The target is an HxlR family transcriptional regulator from the Terrabacteria group.

Target sequence: MPILCALNQDGTTRYNELKRKIRGITNTMLASSLKELEEDGLICRKQYMEMPVRVEYALTDLCSDLMPILRQLAHWGIQVQESE

Starting nanobody, numbered sequentially along the chain: QVQLQESGGGLVQPGSSLRLSCAASGFDFYDYNMHWVRQAPGKGPEWVSIINSDGTETNYATSVKGRFSISRDNPSKTLYLQMNSLRPEDSAVYYCARDSDPYGDYDYYIPPADYRGQGTQVTVSS

Structure prediction before any mutation:
Amino acid sequence: MPILCALNQDGTTRYNELKRKIRGITNTMLASSLKELEEDGLICRKQYMEMPVRVEYALTDLCSDLMPILRQLAHWGIQVQESE
Amino acid sequence: QVQLQESGGGLVQPGSSLRLSCAASGFDFYDYNMHWVRQAPGKGPEWVSIINSDGTETNYATSVKGRFSISRDNPSKTLYLQMNSLRPEDSAVYYCARDSDPYGDYDYYIPPADYRGQGTQVTVSS
């Protein structure tokens, strides 16, 4: 969820900026998570063939439309845990 | 395990052409950008060229632009460098190099040595 929340808040975001926003994430963890999110159709990857290579990520339109619903589900999940 | 094996180097005269090949194994070749890097004796490594994973975009160092052409054949997991109009200053060991993780980017101009092969020698001399 941290990756999706960051992209939802900030829009198109460079890989290095995502890494800085998610404290303690390694390159391996971030890269594997981004790969899974792209394969699931939740984010788009855009690569610029400059040197050094620059890679940017953004939510797909589908994922942007889902974010309000996902936030409501996360809020409901917190309320369920607190009521137990 | 990343394995890269360069070939096609040799001793040639100025103005000649050579085609370098790089056989890749131990990783999903078609997922990665690929580079050529060269290193002359007593000098640091110099970036030469990059090609993206599907081969649709390329970039070159200014010193070789217009003379060198990078290409790849993903079914055979092979990277190529066509070198035309060779000059004595092109003499170096040429390495193919895999880019880092395809979902990240580099702060570095040159891929790390761990992602390079053993190299092939190109010597251009009259």

All structures and outcomes described here were predicted by computation, not measured.

The first variant combined Asp31Leu, Ile50Gln and Tyr106Asn. Asp31 had no stable contact, Ile50 in CDR2 lay against target Met49 and Met51, and Tyr106 in CDR3 grazed target Pro52 and Val53. The predicted result was a severe setback. No reliable binding arrangement emerged, perhaps because polar glutamine suited the methionines poorly.

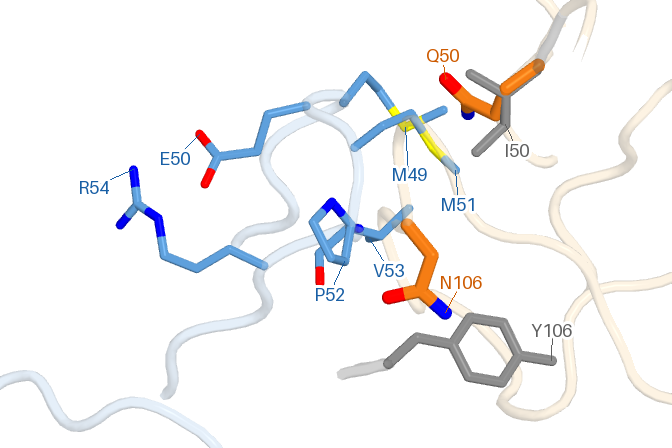
Tyr106Asn and Ile50Gln are overlaid on the starting pose near target Met49, Met51, Pro52 and Val53, with old side chains gray, new ones orange and target residues blue. Here and below, any dashes link polar atoms that lie close in one sampled model; the text counts only contacts that most of the models share.

Tyr106His, Ile110Asp and Pro111Leu changed that same tyrosine and two CDR3 residues without steady contacts. Under these mutations, predicted binding was better, and the variant became the parent sequence. His106 rested on target Val55, Leu111 brushed target Met51, and Asp110 stayed free. Binder Asp107 gained a salt bridge to target Arg14 and further contact with Asn16, possibly outweighing packing lost at target Met51 and Tyr57.

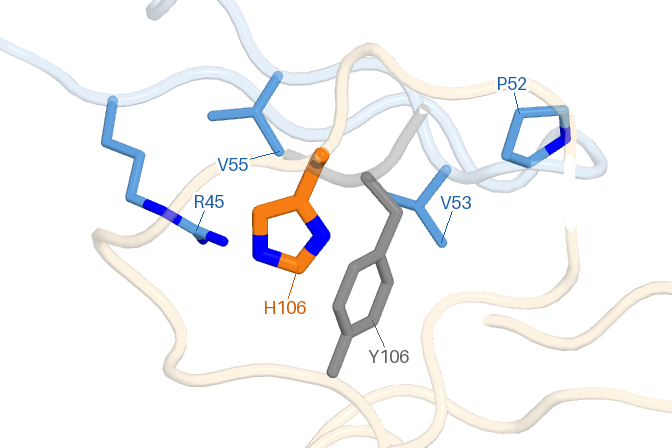
Tyr106His is shown with target Arg45, Pro52, Val53 and Val55.

Asn59Lys and Tyr103Val came next. Asn59 in CDR2 hydrogen-bonded to the backbone of target Met49, while Tyr103 in CDR3 nestled against target Ala31, Leu34, Lys35, Glu38 and Arg45, hydrogen-bonding to Glu38. Modelled engagement of the target waned sharply. No dependable complex formed, plausibly because valine lacked tyrosine's reach and hydroxyl, although the lysine may also have contributed.

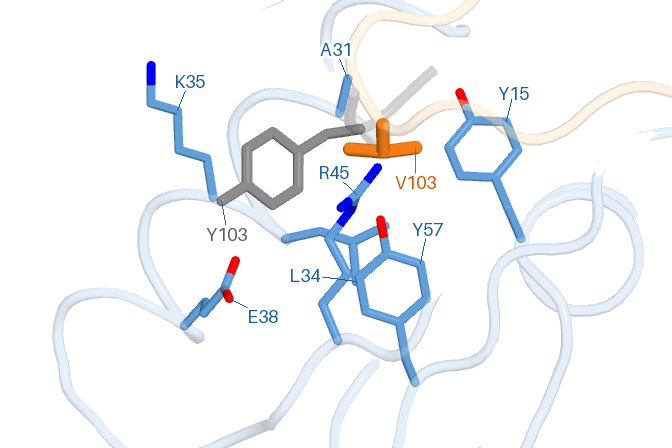
Tyr103Val is shown with target Ala31, Leu34, Lys35 and Glu38.

Asp107Glu lengthened the side chain contacting target Arg14 and Asn16, while Asp114Ala removed a CDR3 charge with no stable target partner. When both were made, expected binding went up, and they entered the parent sequence. Glu107 kept both neighbors but lost the salt bridge and backbone hydrogen bond, and binder Tyr103 regained target Tyr57. These mixed changes did not clearly explain the gain.

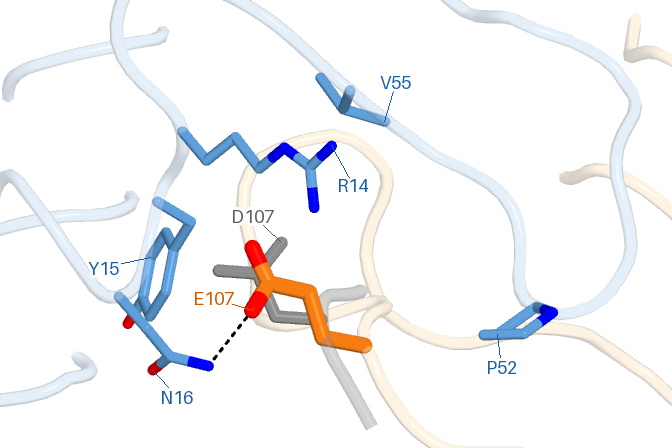
Asp107Glu appears beside target Arg14, Tyr15 and Asn16.

Pro102Ile and His106Tyr altered a CDR3 proline whose backbone hydrogen-bonded to target Arg45, and the histidine now lying against target Val53 and Val55. The prediction was a major setback. The binder had no convincing placement, perhaps because the loop needed proline's rigidity or the smaller ring.

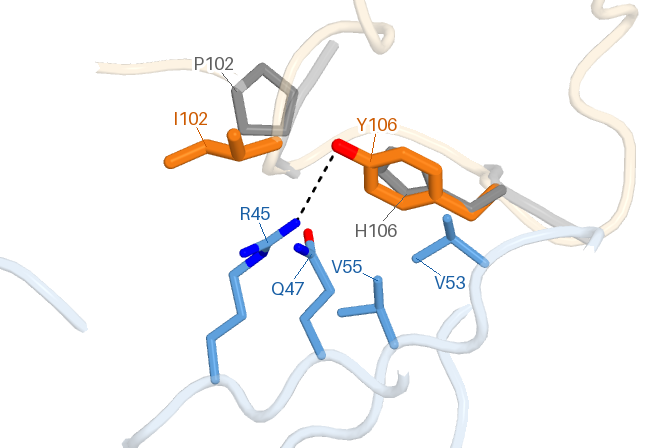
Pro102Ile and His106Tyr appear with target Arg45, Gln47, Val53 and Val55.

Tyr103Asn and Glu107Thr shortened the residues reaching target Glu38 and Asn16, respectively. Under this pair, computed binding was far worse. No trustworthy pose remained, suggesting that small polar groups could not replace the longer side chains.

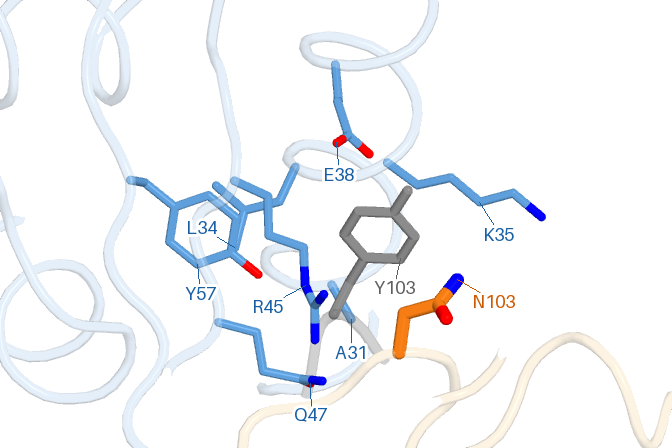
Tyr103Asn is overlaid on the parent pose near target Leu34, Glu38 and Tyr57.

Tyr30Glu changed a CDR1 residue without lasting contacts, and Tyr108Asn a CDR3 residue that skimmed target Pro52. Predicted engagement intensified, and both joined the parent sequence. Asn108 lightly touched target Asn16, against which binder Glu107 no longer packed, and Glu30 found no partner. The contacts offered no clear reason for the improvement.

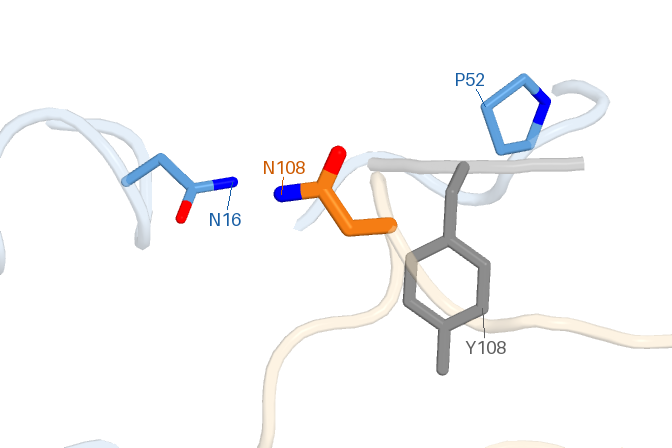
Tyr108Asn is shown with target Asn16 and Pro52.

Thr58Ala in CDR2 and Ala113Glu in CDR3 replaced residues with no steady hold on the target. With both made, expected binding stayed about level, and the parent sequence was retained. Neither new residue formed a stable contact, which probably explained the tolerance.

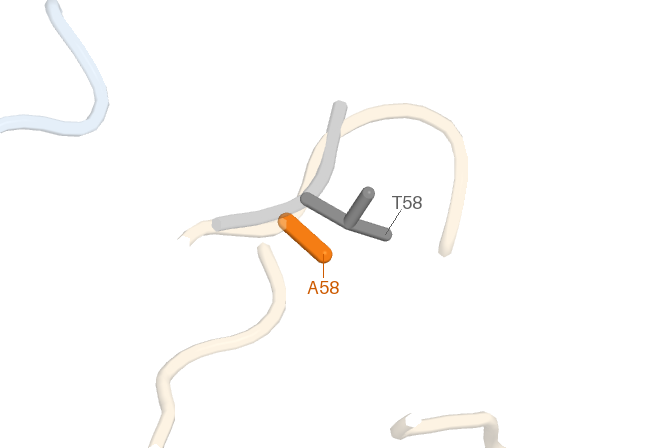
Thr58Ala is shown with no target residue close enough to draw.

His106Tyr enlarged the ring against target Val53 and Val55, while Ala113Gly trimmed a residue outside the interface. Together they were a predicted setback. Tyr106 kept both valines and hydrogen-bonded to target Arg45, and binder Leu111 settled against target Met51. These added contacts left the decline unexplained, although glycine might have loosened the loop.

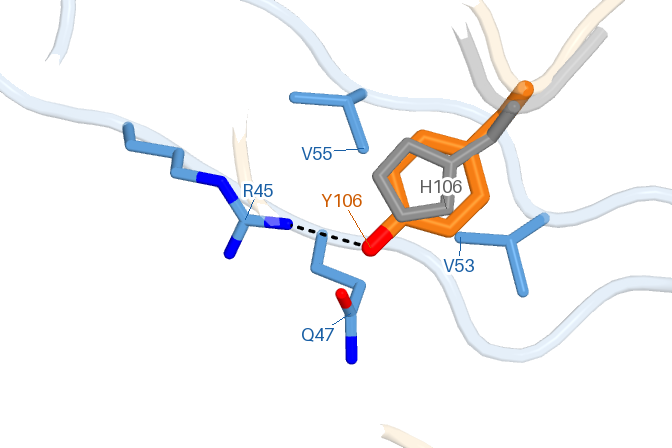
His106Tyr appears with target Arg45, Gln47, Val53 and Val55.

Ile50Tyr and Tyr103His changed the residues resting on target Met49 and on the target helix bearing Glu38. Under these mutations, modelled binding was much worse. The complex could not be placed reliably; histidine may have been too short to reach Glu38, or tyrosine too bulky beside Met49.

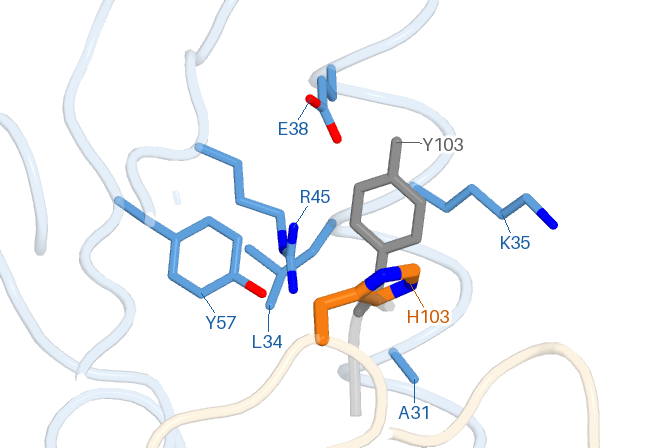
Tyr103His is shown with target Ala31, Leu34, Lys35 and Glu38.

Tyr103Asp and His106Tyr replaced the rings facing that helix and the target's Val53 and Val55. Computed engagement fell steeply. No credible pose was found, plausibly in part because aspartate removed aromatic packing and brought a negative charge near target Glu38.

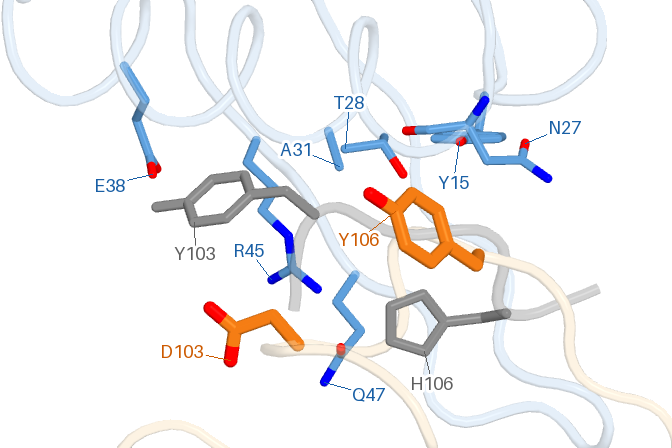
Tyr103Asp and His106Tyr are overlaid on the parent pose near target Ala31, Glu38 and Arg45.

Pro102Ile, His106Tyr and Glu107Asp were then combined. Pro102 bonded to target Arg45, His106 covered the target valines, and Glu107 now had a salt bridge to target Arg14 alongside its hydrogen bond to Asn16. With all three made, predicted binding dropped greatly. The pose was again uncertain, so restoring aspartate did not rescue the other two mutations.

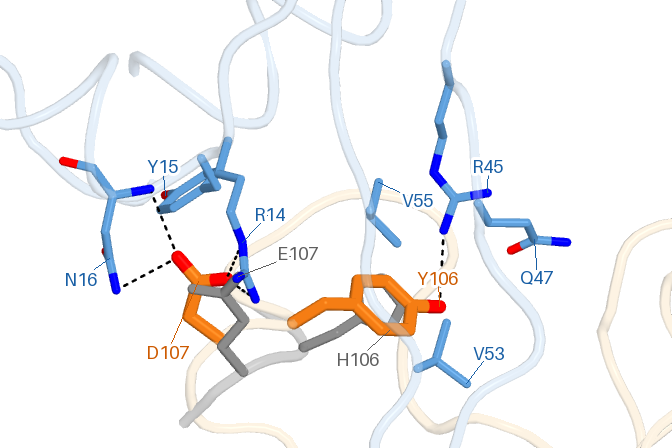
Glu107Asp and His106Tyr appear with target Arg14, Asn16, Val53 and Val55.

Asn59Ser shortened the partner of the target's Met49 backbone, and Asp105Ser changed a CDR3 residue that lay against target Tyr15 and hydrogen-bonded to Asn16. The computed outcome was a large setback. Ser105 kept both contacts and binder Leu111 packed against target Met51, but Ser59 only grazed Met49. The lost backbone bond or the lost charge could have been responsible.

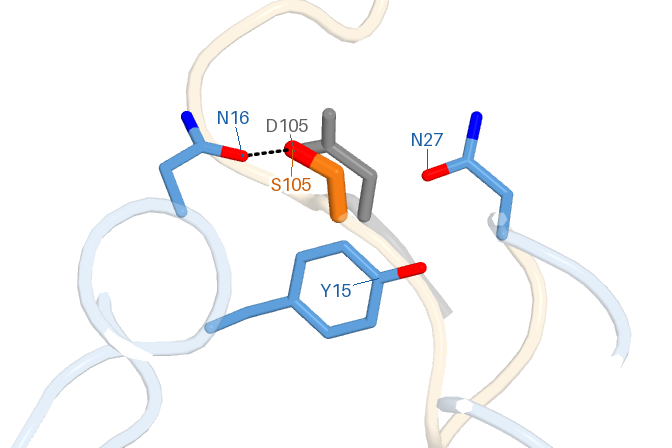
Asp105Ser is shown with target Tyr15, Asn16 and Asn27.

Asp105Ile and His106Met put hydrophobic side chains where the parent sequence met target Tyr15, Asn16, Val53 and Val55. Under this pair, expected binding was far poorer. No well-defined complex resulted, perhaps partly because isoleucine's side chain could not hydrogen-bond to Asn16.

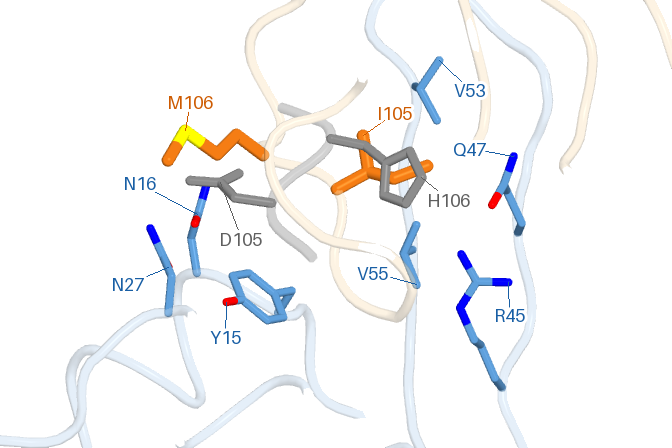
Asp105Ile and His106Met appear with target Tyr15, Asn16, Val53 and Val55.

Pro102Asp and Gly104Met replaced the proline bonded to target Arg45 and a CDR3 glycine that brushed target Tyr15 and Ala31. Predicted engagement weakened greatly. Asp102 kept the backbone bond, and Met104 pressed against target Tyr15, Asn27 and Ala31. However, the binder shifted, its His106 leaving target Val53 and its Glu107 losing the bond to target Asn16. Added bulk or an altered loop shape may have displaced it.

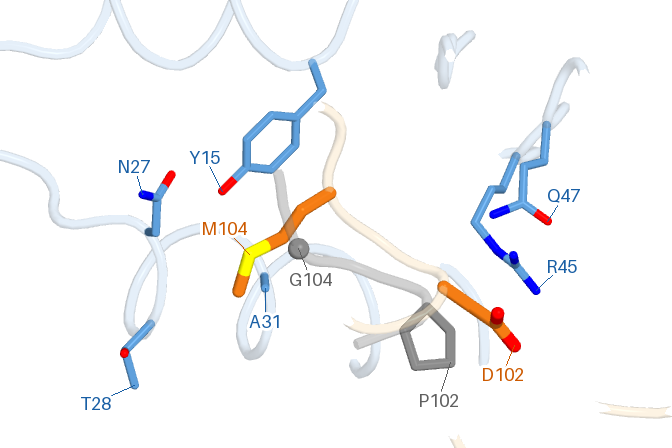
Gly104Met and Pro102Asp are shown with target Tyr15, Asn27, Ala31 and Arg45.

His106Tyr and Asn108Asp changed the ring on the target valines and the amide just touching target Asn16. When both were made, modelled binding went down sharply. Tyr106 again added a bond to target Arg45, binder Leu111 leaned on target Met51, and Asp108 still skimmed Asn16. The contacts did not account for the loss.

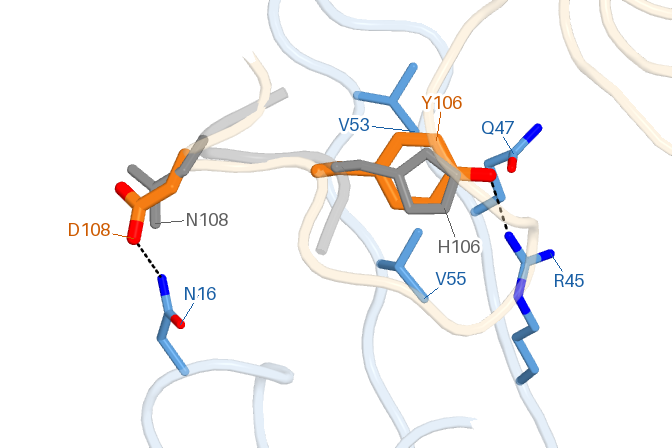
His106Tyr and Asn108Asp appear with target Asn16, Arg45, Val53 and Val55.

Tyr103Asp and Glu107Asp shortened the partners of target Glu38 and Arg14, respectively. The result was a severe predicted setback. No reliable arrangement remained, consistent with a need for the tyrosine, although its replacement was never tested alone.

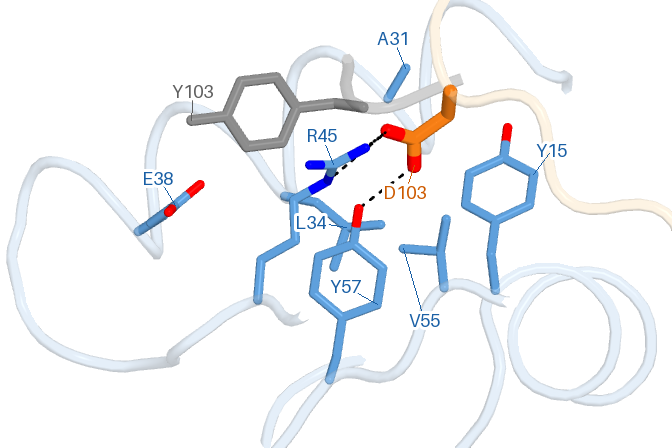
Tyr103Asp is shown with target Ala31, Leu34, Glu38 and Tyr57.

The best design carried Tyr30Glu, Tyr106His, Asp107Glu, Tyr108Asn, Ile110Asp, Pro111Leu and Asp114Ala. It was predicted to bind far better than the starting nanobody, with moderate confidence in its interface.

Final sequence: QVQLQESGGGLVQPGSSLRLSCAASGFDFEDYNMHWVRQAPGKGPEWVSIINSDGTETNYATSVKGRFSISRDNPSKTLYLQMNSLRPEDSAVYYCARDSDPYGDHENYDLPAAYRGQGTQVTVSS

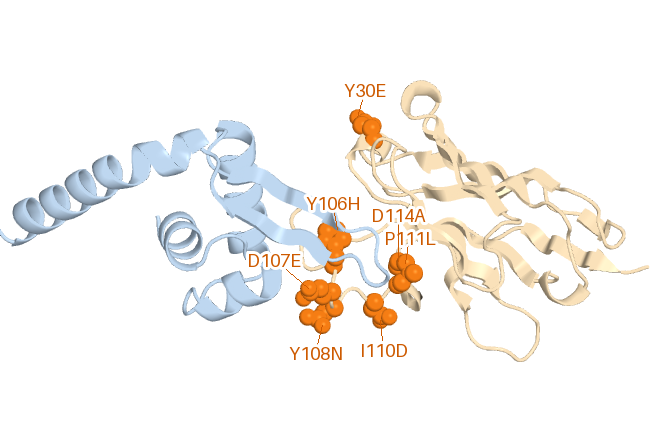
The final complex shows the target in pale blue, the binder in pale orange and the mutated side chains as orange spheres.

The predictions favored a CDR3 built around Tyr103, with its ring against the target helix from Ala31 to Glu38 and its hydroxyl bonded to Glu38. They favored rigid Pro102 and small Gly104 on either side, Asp105 against target Tyr15 and Asn16, compact His106 on target Val53 and Val55, and acidic Glu107 reaching target Arg14 and Asn16. In a second patch, binder Ile50, Asn52 and Glu57 surrounded target Met49 while binder Asn59 bonded to its backbone. Binder His35 and Trp47 supplied rings against target Met51, and binder Asn33 bonded to target Gln47, though these three were never varied.

The predictions disfavored variants that replaced Tyr103 or its immediate neighbors, restored tyrosine at binder position 106, or altered binder Ile50, Asn59 or Asp105. Because mutations always came in groups, each preference remained an inference, and extra contacts alone did not ensure better predicted binding.